Target, an ester cyclase from the PVC group of bacteria: MSSANAAIARRWFEEVWNQRRTETIFELSAPAGLGATEFGPVADAQAFLDLVYLPFVTGFPDLRVDVEDVVSERDQAVVRWRAIGTHTGDVLGVPATGKRVSFRGVTWLGLRAGKLAQCWDSWNAHGLLQTLQGGPPAASVTLL

Starting binder, a 68-residue minibinder: MDPELERAIKEMRGEYLKVMGRMSPKSREKIFKYGKAMSKYRKTGSEKDKKKVIKEAKKATKELKKDR

In silico complex, binder last:
């Protein structure tokens, strides 16, 4: 139950973000799932692929996401993660800077019948953009 | 995928990447409407729903260009 949901959450992060297995996005998403992202809502798996996944792997082709912990209860799992990547692609409205960054966040997942029915991200996207553009440092975003 | 549909999606995605860090509320609304249309089309496969996706993608593209 809750340990199975934690395993699904870990599988999502590893296969999607670290193995670039885009099939997993469709395999693990519920048919009418909704995601809340730092850049607005996404209506389903295809929207996540197009509006979240592709931008980030384009901007940071070497992106890796480390799952630091997962807490699960009933039909929910919450993932604490840290991402590392080098900004070598033009994306996020910012031409490639060459900067290597680490940034952290939390993702809340609602699950139904072993599928991700809801996804809510919270992380300092503004801090990332400021860091890439030479702006004030943010505690949650580190130049490496 | 239908070539017209593919072209409309590709253009919208290209504009999105240019402005995703500073999209207006209107652009966010259009992107969400596109997503809803695509979700329905994936379920039905109908020509009506495909035409709706193309229409919403083009509307989103137009709005995103204003955010440049």
């Amino acid at each position: 139950m809750s340990s199975a949901n934690a395993a699904i959450a870990r599988r999502w992060f590893e296969e999607v973000w670290n193995q670039r297995r885009t099939e997993t996005i469709f395999e693990l998403s519920a048919p009418a799932g909704l995601g809340a992202t730092e850049f607005g809502p996404v209506a389903d798996a295809q929207a996540f692929l197009d509006l979240v996944y592709l931008p980030f792997v384009t901007g940071f082709p070497d992106l890796r996401v480390d799952v630091e912990d997962v807490v699960s209860e009933r039909d929910q799992a919450v993932v604490r993660w840290r991402a590392i990547g080098t900004h070598t692609g033009d994306v996020l409205g910012v031409p490639a800077t060459g900067k290597r960054v680490s940034f952290r966040g939390v993702t809340w997942l609602g699950l139904r019948a072993g599928k991700l029915a809801q996804c809510w991200d919270s992380w300092n996207a503004h801090g990332l953009l400021q860091t890439l553009q030479g702006g004030p440092p943010a505690a949650s975003v580190t130049l490496l | 995928m239908d070539p017209e549909l593919e072209r409309a999606i590709k253009e919208m995605r290209g504009e999105y990447l240019k402005v995703m860090g500073r999209m207006s509320p209107k652009s966010r609304e259009k992107i969400f409407k596109y997503g809803k249309a695509m979700s329905k089309y994936r379920k039905t496969g109908s020509e009506k729903d495909k035409k709706k996706v193309i229409k919403e993608a083009k509307k989103a593209t137009k709005e995103l260009k204003k955010d440049r």

The target site combines helical residues (Q46, A47, D50, L51, P55, F56, L129) with loop residues (E38 to D44, L92, G93). It is largely nonpolar, with a few acidic side chains.

None of these binders has been made or tested, so every structure and binding effect is a prediction. Each candidate mutates the binder and is compared with the baseline, the best design up to that point.

## Candidate 1

What happens to predicted binding with M20->K, in the binder's loop?

Result: It weakens. Neither this candidate nor the starting binder can be placed reliably on the target, so contacts cannot explain the difference. The baseline stands.

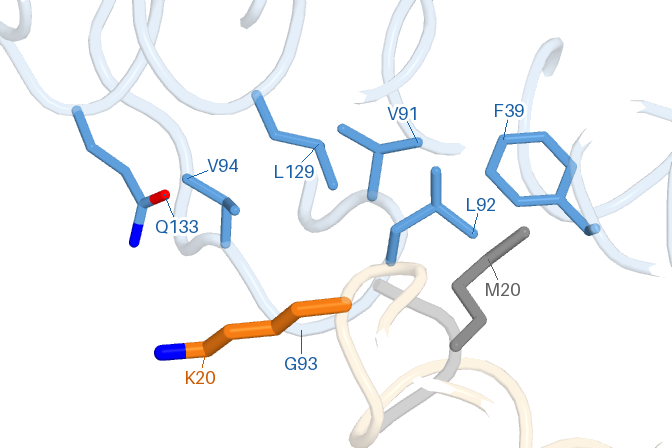
M20->K near target F39, L92 and L129, with the old side chain gray, the new one orange and target residues blue. In every panel, a dashed line is a polar contact in that particular model; the description keeps to bonds found in a majority of the models.

## Candidate 2

Would K18->R in helix 1, together with F32->K in helix 2, be expected to bind better or worse than the baseline?

Result: Worse. The binding position remains uncertain, and the two mutations cannot be judged separately. Both are dropped.

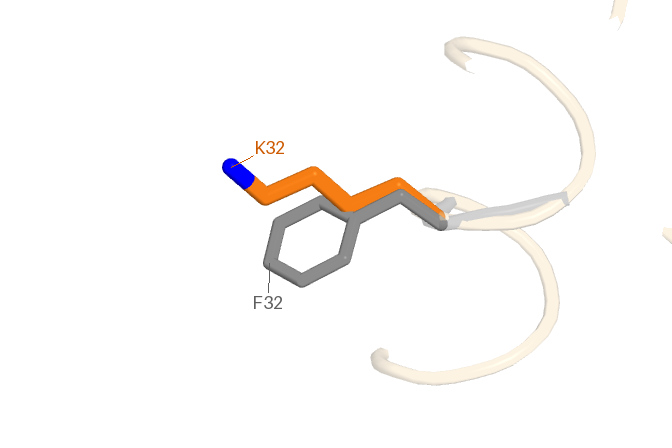
F32->K, with the old binder laid onto the new pose and no target residue near enough to draw.

## Candidate 3

Does R28->Q, in helix 2, help or hurt predicted binding?

Result: It helps greatly. The binder now takes up a well-defined position, with its Q28 resting against target F39 and G40. An aromatic ring and a glycine offer no countercharge to arginine, which may be why a shorter, neutral side chain suits them. Q28 joins the baseline.

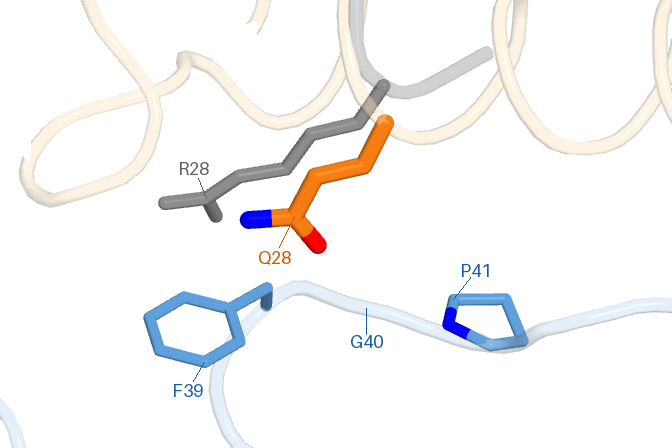
R28->Q beside target F39, G40 and P41.

## Candidate 4

What happens to modelled binding with R13->K, in helix 1?

Result: It improves greatly. Arginine and lysine both lie against target D50 and form a salt bridge with it, as suits a positive side chain facing an acid. The unchanged contacts do not explain so large a gain. K13 is carried forward.

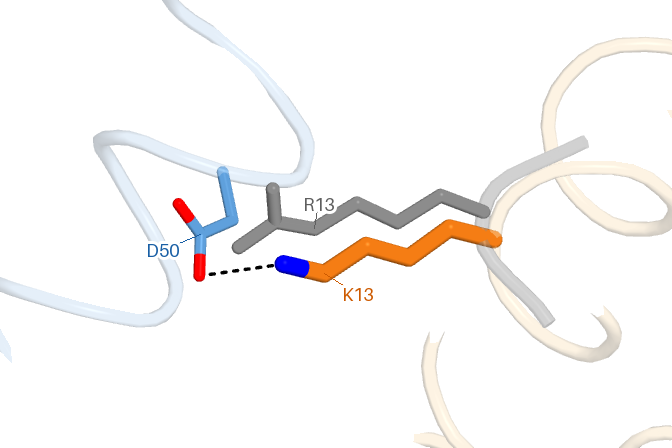
R13->K beside target D50.

## Candidate 5

Would Q28->G be predicted to bind better or worse than the baseline?

Result: Much worse. Glutamine covers target F39 and G40, whereas glycine only grazes target P41. Removing the side chain probably leaves that surface bare, and glycine may also loosen helix 2. Q28 stays.

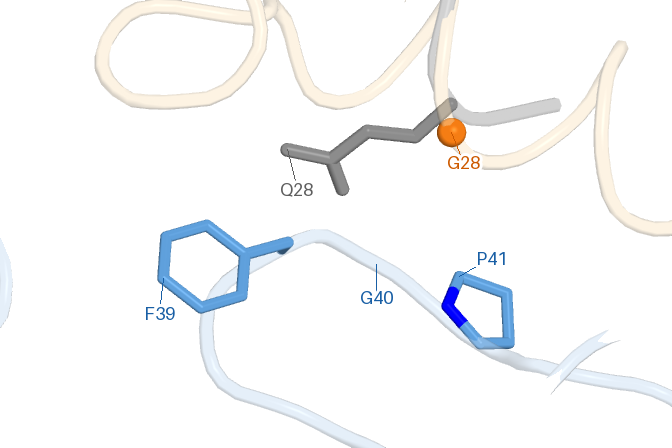
Q28->G beside target F39, G40 and P41.

## Candidate 6

Do Q28->M and G35->Q, both in helix 2, help or hurt predicted binding?

Result: They help. Binder M28 covers target F39 and G40 as glutamine did. At position 35, glycine only brushed target A43, but glutamine hydrogen-bonds to the backbone of target P41 and A43 and fits against V42, A43, A47 and L51. Binder F32 loses its contact with target V42.

The new contacts make Q35 a plausible source of the gain, but this pairing cannot assign credit. Both mutations enter the baseline.

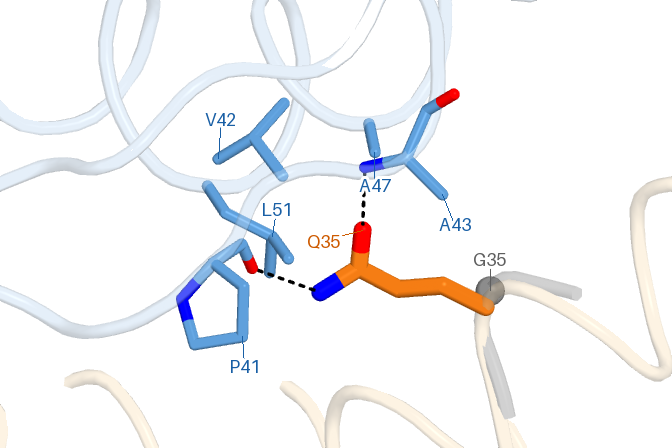
G35->Q among target P41, V42, A43, A47 and L51.

## Candidate 7

What happens to computed binding with Q35->I?

Result: It gets much weaker, and the binder no longer has a dependable placement. Isoleucine might seem suited to the nonpolar neighbors, but its side chain cannot make glutamine's hydrogen bonds to the target backbone, and its branched shape may fit poorly. Q35 stays.

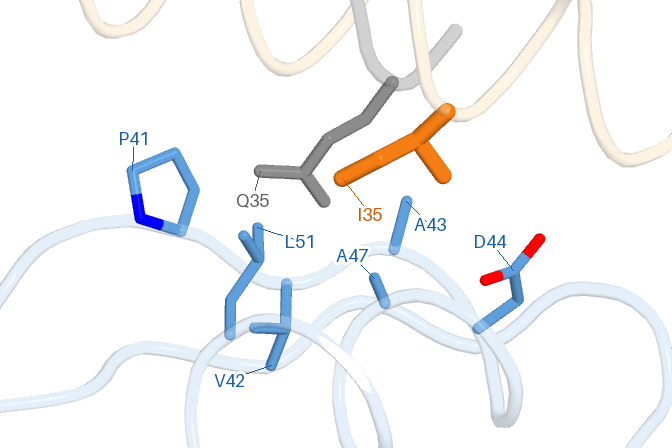
Q35->I near target P41, V42, A43 and L51.

## Candidate 8

Would K13->P with Q35->R be expected to bind better or worse than the baseline?

Result: Much worse, with no trustworthy binding position. Proline cannot form the salt bridge to target D50 and tends to disrupt helices. Arginine brings bulk and charge where glutamine fitted closely against the target loop. Either could be responsible, and neither is kept.

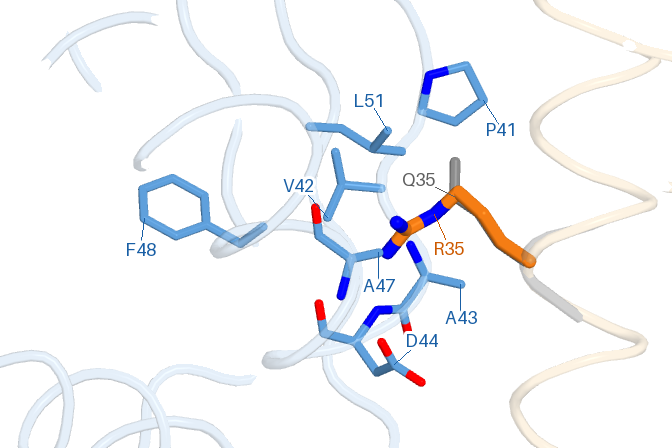
Q35->R, with the variant laid onto the earlier design's pose, near target P41, A43, D44 and L51.

## Candidate 9

Does Y16->V, in helix 1, help or hurt predicted binding?

Result: It hurts badly. Binder Y16 lies against target L51 and hydrogen-bonds to its backbone. Valine loses the bond and hardly reaches L51, suggesting that this position needs tyrosine's length and polar tip. Y16 stays.

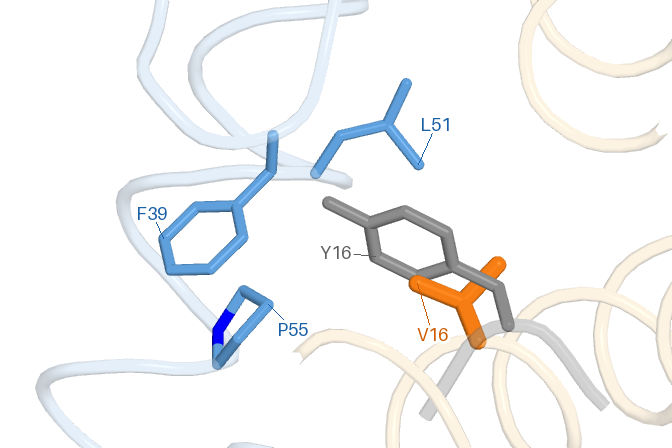
Y16->V near target F39, L51 and P55.

## Candidate 10

What happens to modelled binding with M20->I?

Result: It weakens. From the binder's loop, M20 nestles among target F39, P55, F56 and L92, a hydrophobic cluster. Isoleucine retains the others but misses F56. Methionine's longer, flexible chain probably fits this space better, and it remains in the baseline.

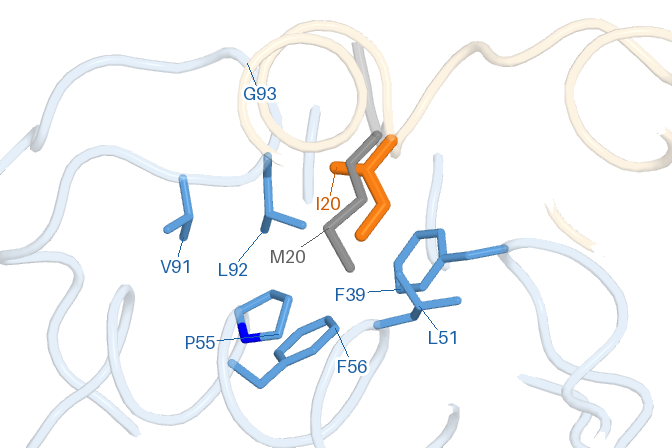
M20->I among target F39, P55, F56 and L92.

## Candidate 11

Would Q35->N be predicted to bind better or worse than the baseline?

Result: Worse. Asparagine has the same amide on a chain one carbon shorter. It loses the hydrogen bonds to target P41 and A43 and contacts only A47, although binder F32 regains target V42. The amide apparently needs glutamine's reach, so Q35 stays.

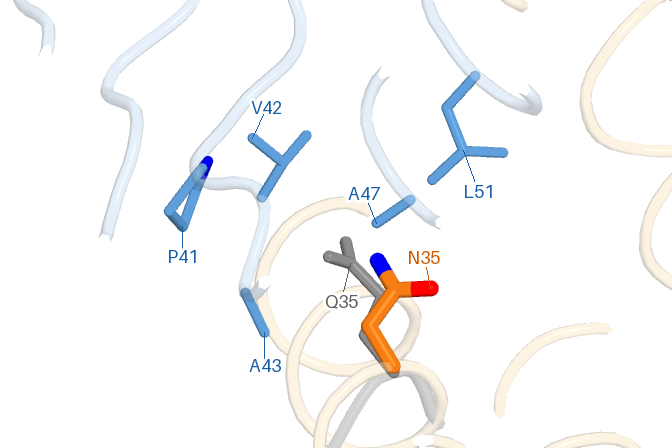
Q35->N near target P41, V42, A43, A47 and L51.

## Candidate 12

Does M20->P help or hurt computed binding?

Result: It hurts badly, and the binder's placement becomes uncertain. Proline is probably too short to fill methionine's space among target F39, P55, F56 and L92, and its rigid backbone may reshape the binder's loop. M20 stays.

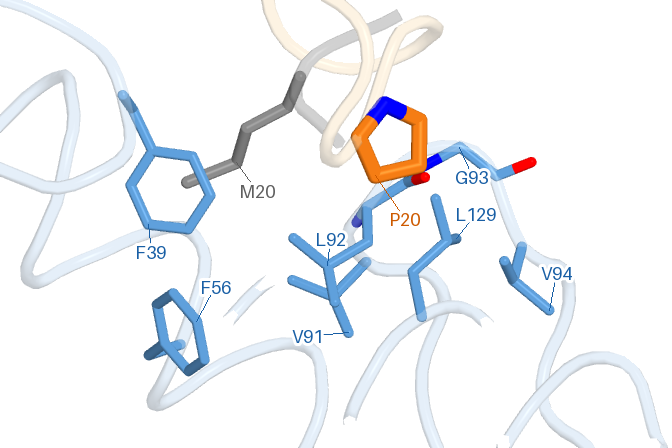
M20->P, with the variant laid onto the earlier design's pose, near target F39, F56 and L92.

## Candidate 13

What happens to predicted binding with L17->K, in helix 1?

Result: Very little; it is roughly unchanged. Lysine gives up leucine's contact with target P55 but preserves the backbone-to-backbone hydrogen bond with target G93. That bond needs no particular side chain, which may explain the tolerance. The baseline keeps L17.

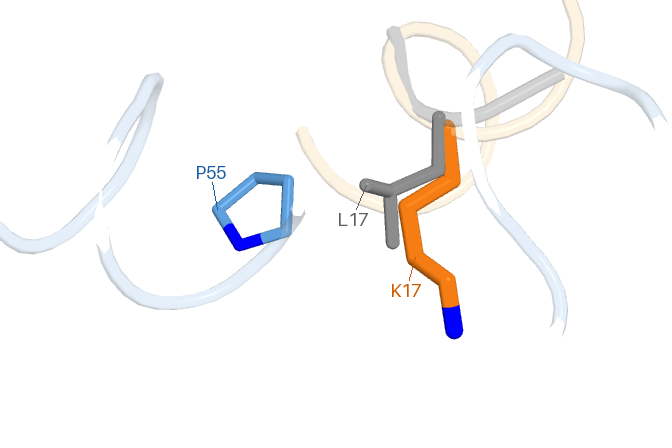
L17->K beside target P55.

## Candidate 14

Would M28->V be expected to bind better or worse than the baseline?

Result: Neither; about the same. Methionine sits against target F39 and G40, while valine only skims F39, G40 and P41. Binder M20 also loses target F56, so that contact alone seems not to be decisive.

Given the arginine, glutamine and glycine results, position 28 appears to want an uncharged side chain without demanding a close fit. M28 stays.

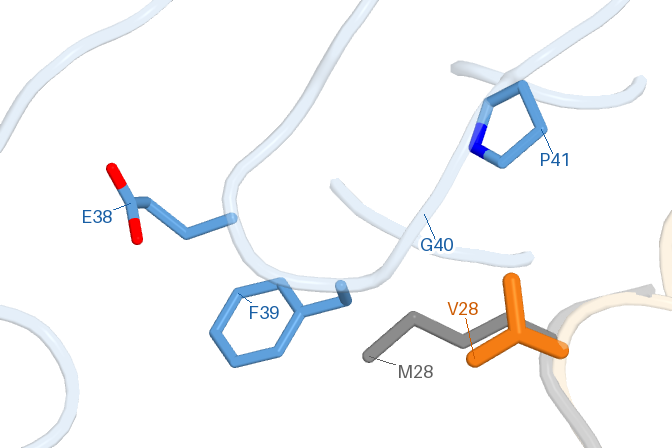
M28->V beside target E38, F39, G40 and P41.

## Candidate 15

Do M20->F and F32->K together help or hurt predicted binding?

Result: They hurt badly, leaving no reliable placement. A rigid ring may crowd the hydrophobic cluster that methionine fits into. Lysine puts a charge where binder F32 lay over the nonpolar target residues P41 and A43. The effects cannot be separated, and both mutations are dropped.

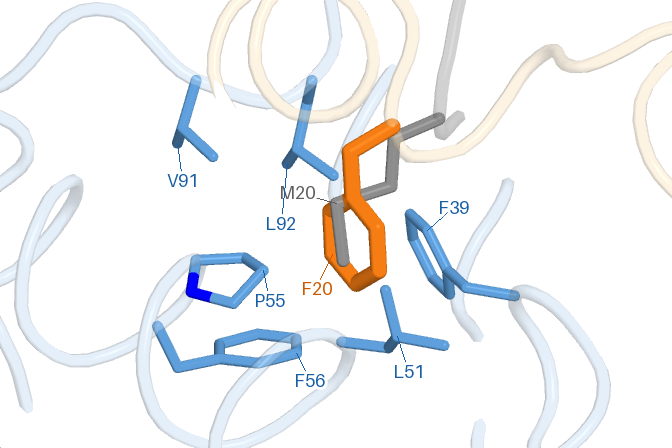
M20->F among target F39, P55, F56 and L92.

## Candidate 16

What happens to modelled binding with Y16->H?

Result: It gets much weaker. Histidine still lies against target L51 but makes no hydrogen bond to its backbone. Valine loses that same bond, which suggests that a ring alone is not enough and that tyrosine's far-reaching hydroxyl matters. Y16 stays.

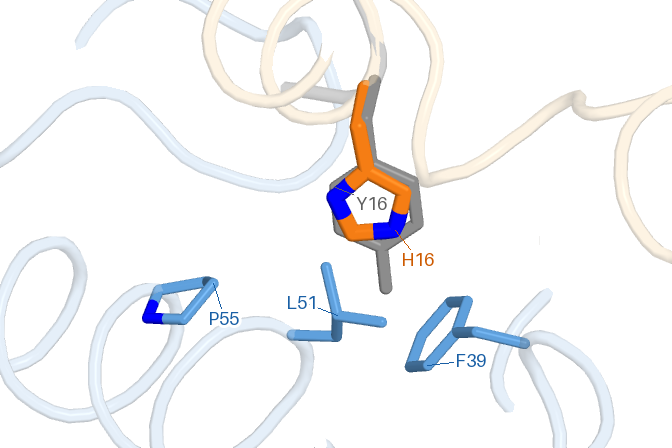
Y16->H near target F39, L51 and P55.

## Candidate 17

Would M20->L be predicted to bind better or worse than the baseline?

Result: Worse. Like isoleucine, leucine meets target F39, P55 and L92 but falls short of F56. Since candidate 14 loses F56 at no clear cost, the likelier cause is the overall fit of a branched side chain. M20 stays.

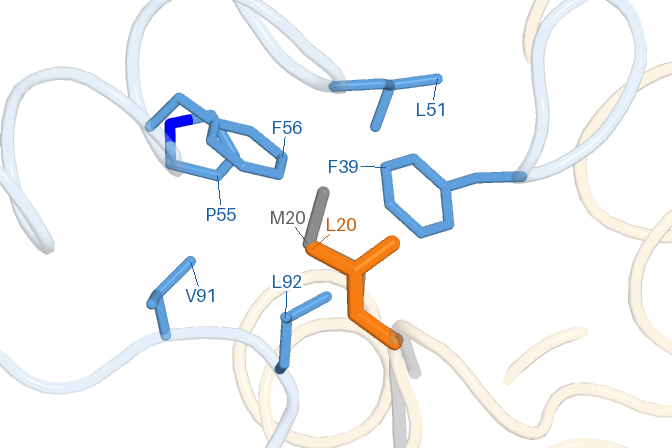
M20->L among target F39, P55, F56 and L92.

## Candidate 18

Does M20->L combined with F32->L help or hurt computed binding?

Result: It hurts badly. Binder L20 again misses target F56, and binder L32 keeps target P41 but loses A43. Binder M23 and M28 both lose target F39, while M28 picks up target P41 and binder Y16 gains a hydrogen bond to the F39 backbone.

The drop exceeds that of M20->L alone, so F32->L appears to add a cost in this setting, perhaps because the smaller side chain lets the interface shift. Neither mutation is kept.

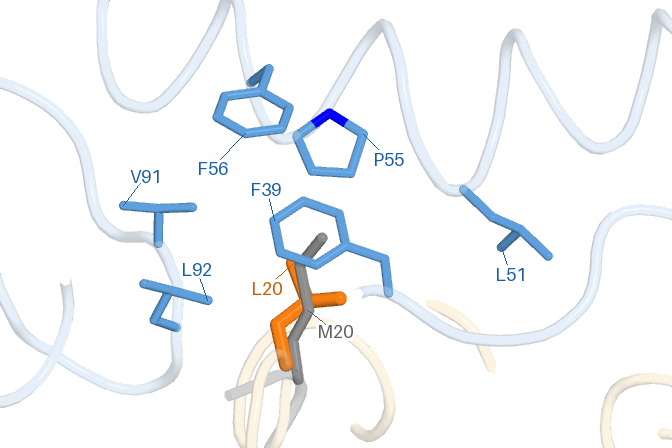
M20->L, from the double mutant, among target F39, P55, F56 and L92.

## What the target wants

The best design overall is candidate 6, which differs from the start by R13->K, R28->M and G35->Q. It is predicted to bind far better than the starting binder, with a confidently modelled interface.

Final binder: MDPELERAIKEMKGEYLKVMGRMSPKSMEKIFKYQKAMSKYRKTGSEKDKKKVIKEAKKATKELKKDR

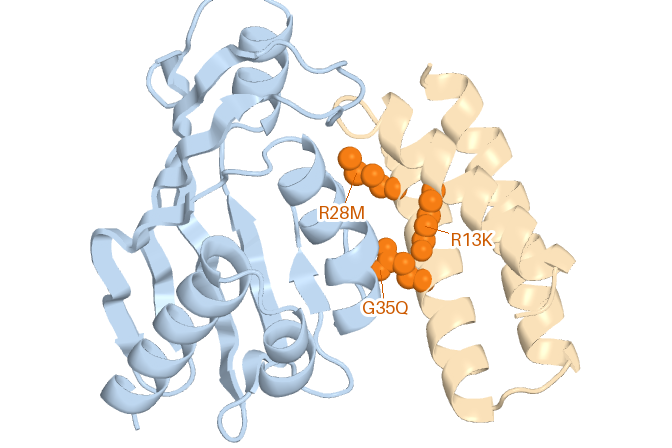
The final complex, with the target pale blue, the binder pale orange and side chains that differ from the start shown as orange spheres.

The predictions favor nonpolar cover around target F39. Binder position 20 does best with flexible methionine, reaching into the cluster of target F39, P55, F56 and L92, with binder M23 also against F39. Position 28 accepts methionine or valine, and glutamine also serves. Phenylalanine appears preferable at 32, over target P41 and A43, though it is only ever changed alongside another residue.

They also favor polar groups long enough to reach the target backbone: tyrosine at binder position 16 for target L51, and glutamine at 35 for target P41 and A43. Lysine is preferred to arginine at 13, opposite target D50. Binder R42 forms a further salt bridge with target D44 and lies against Q46, but its contribution is untested. Position 17, bonded through its backbone to target G93, tolerates leucine or lysine.

The predictions argue against arginine or glycine at binder position 28, valine or histidine at 16, isoleucine or asparagine at 35, and branched side chains, lysine or proline at 20.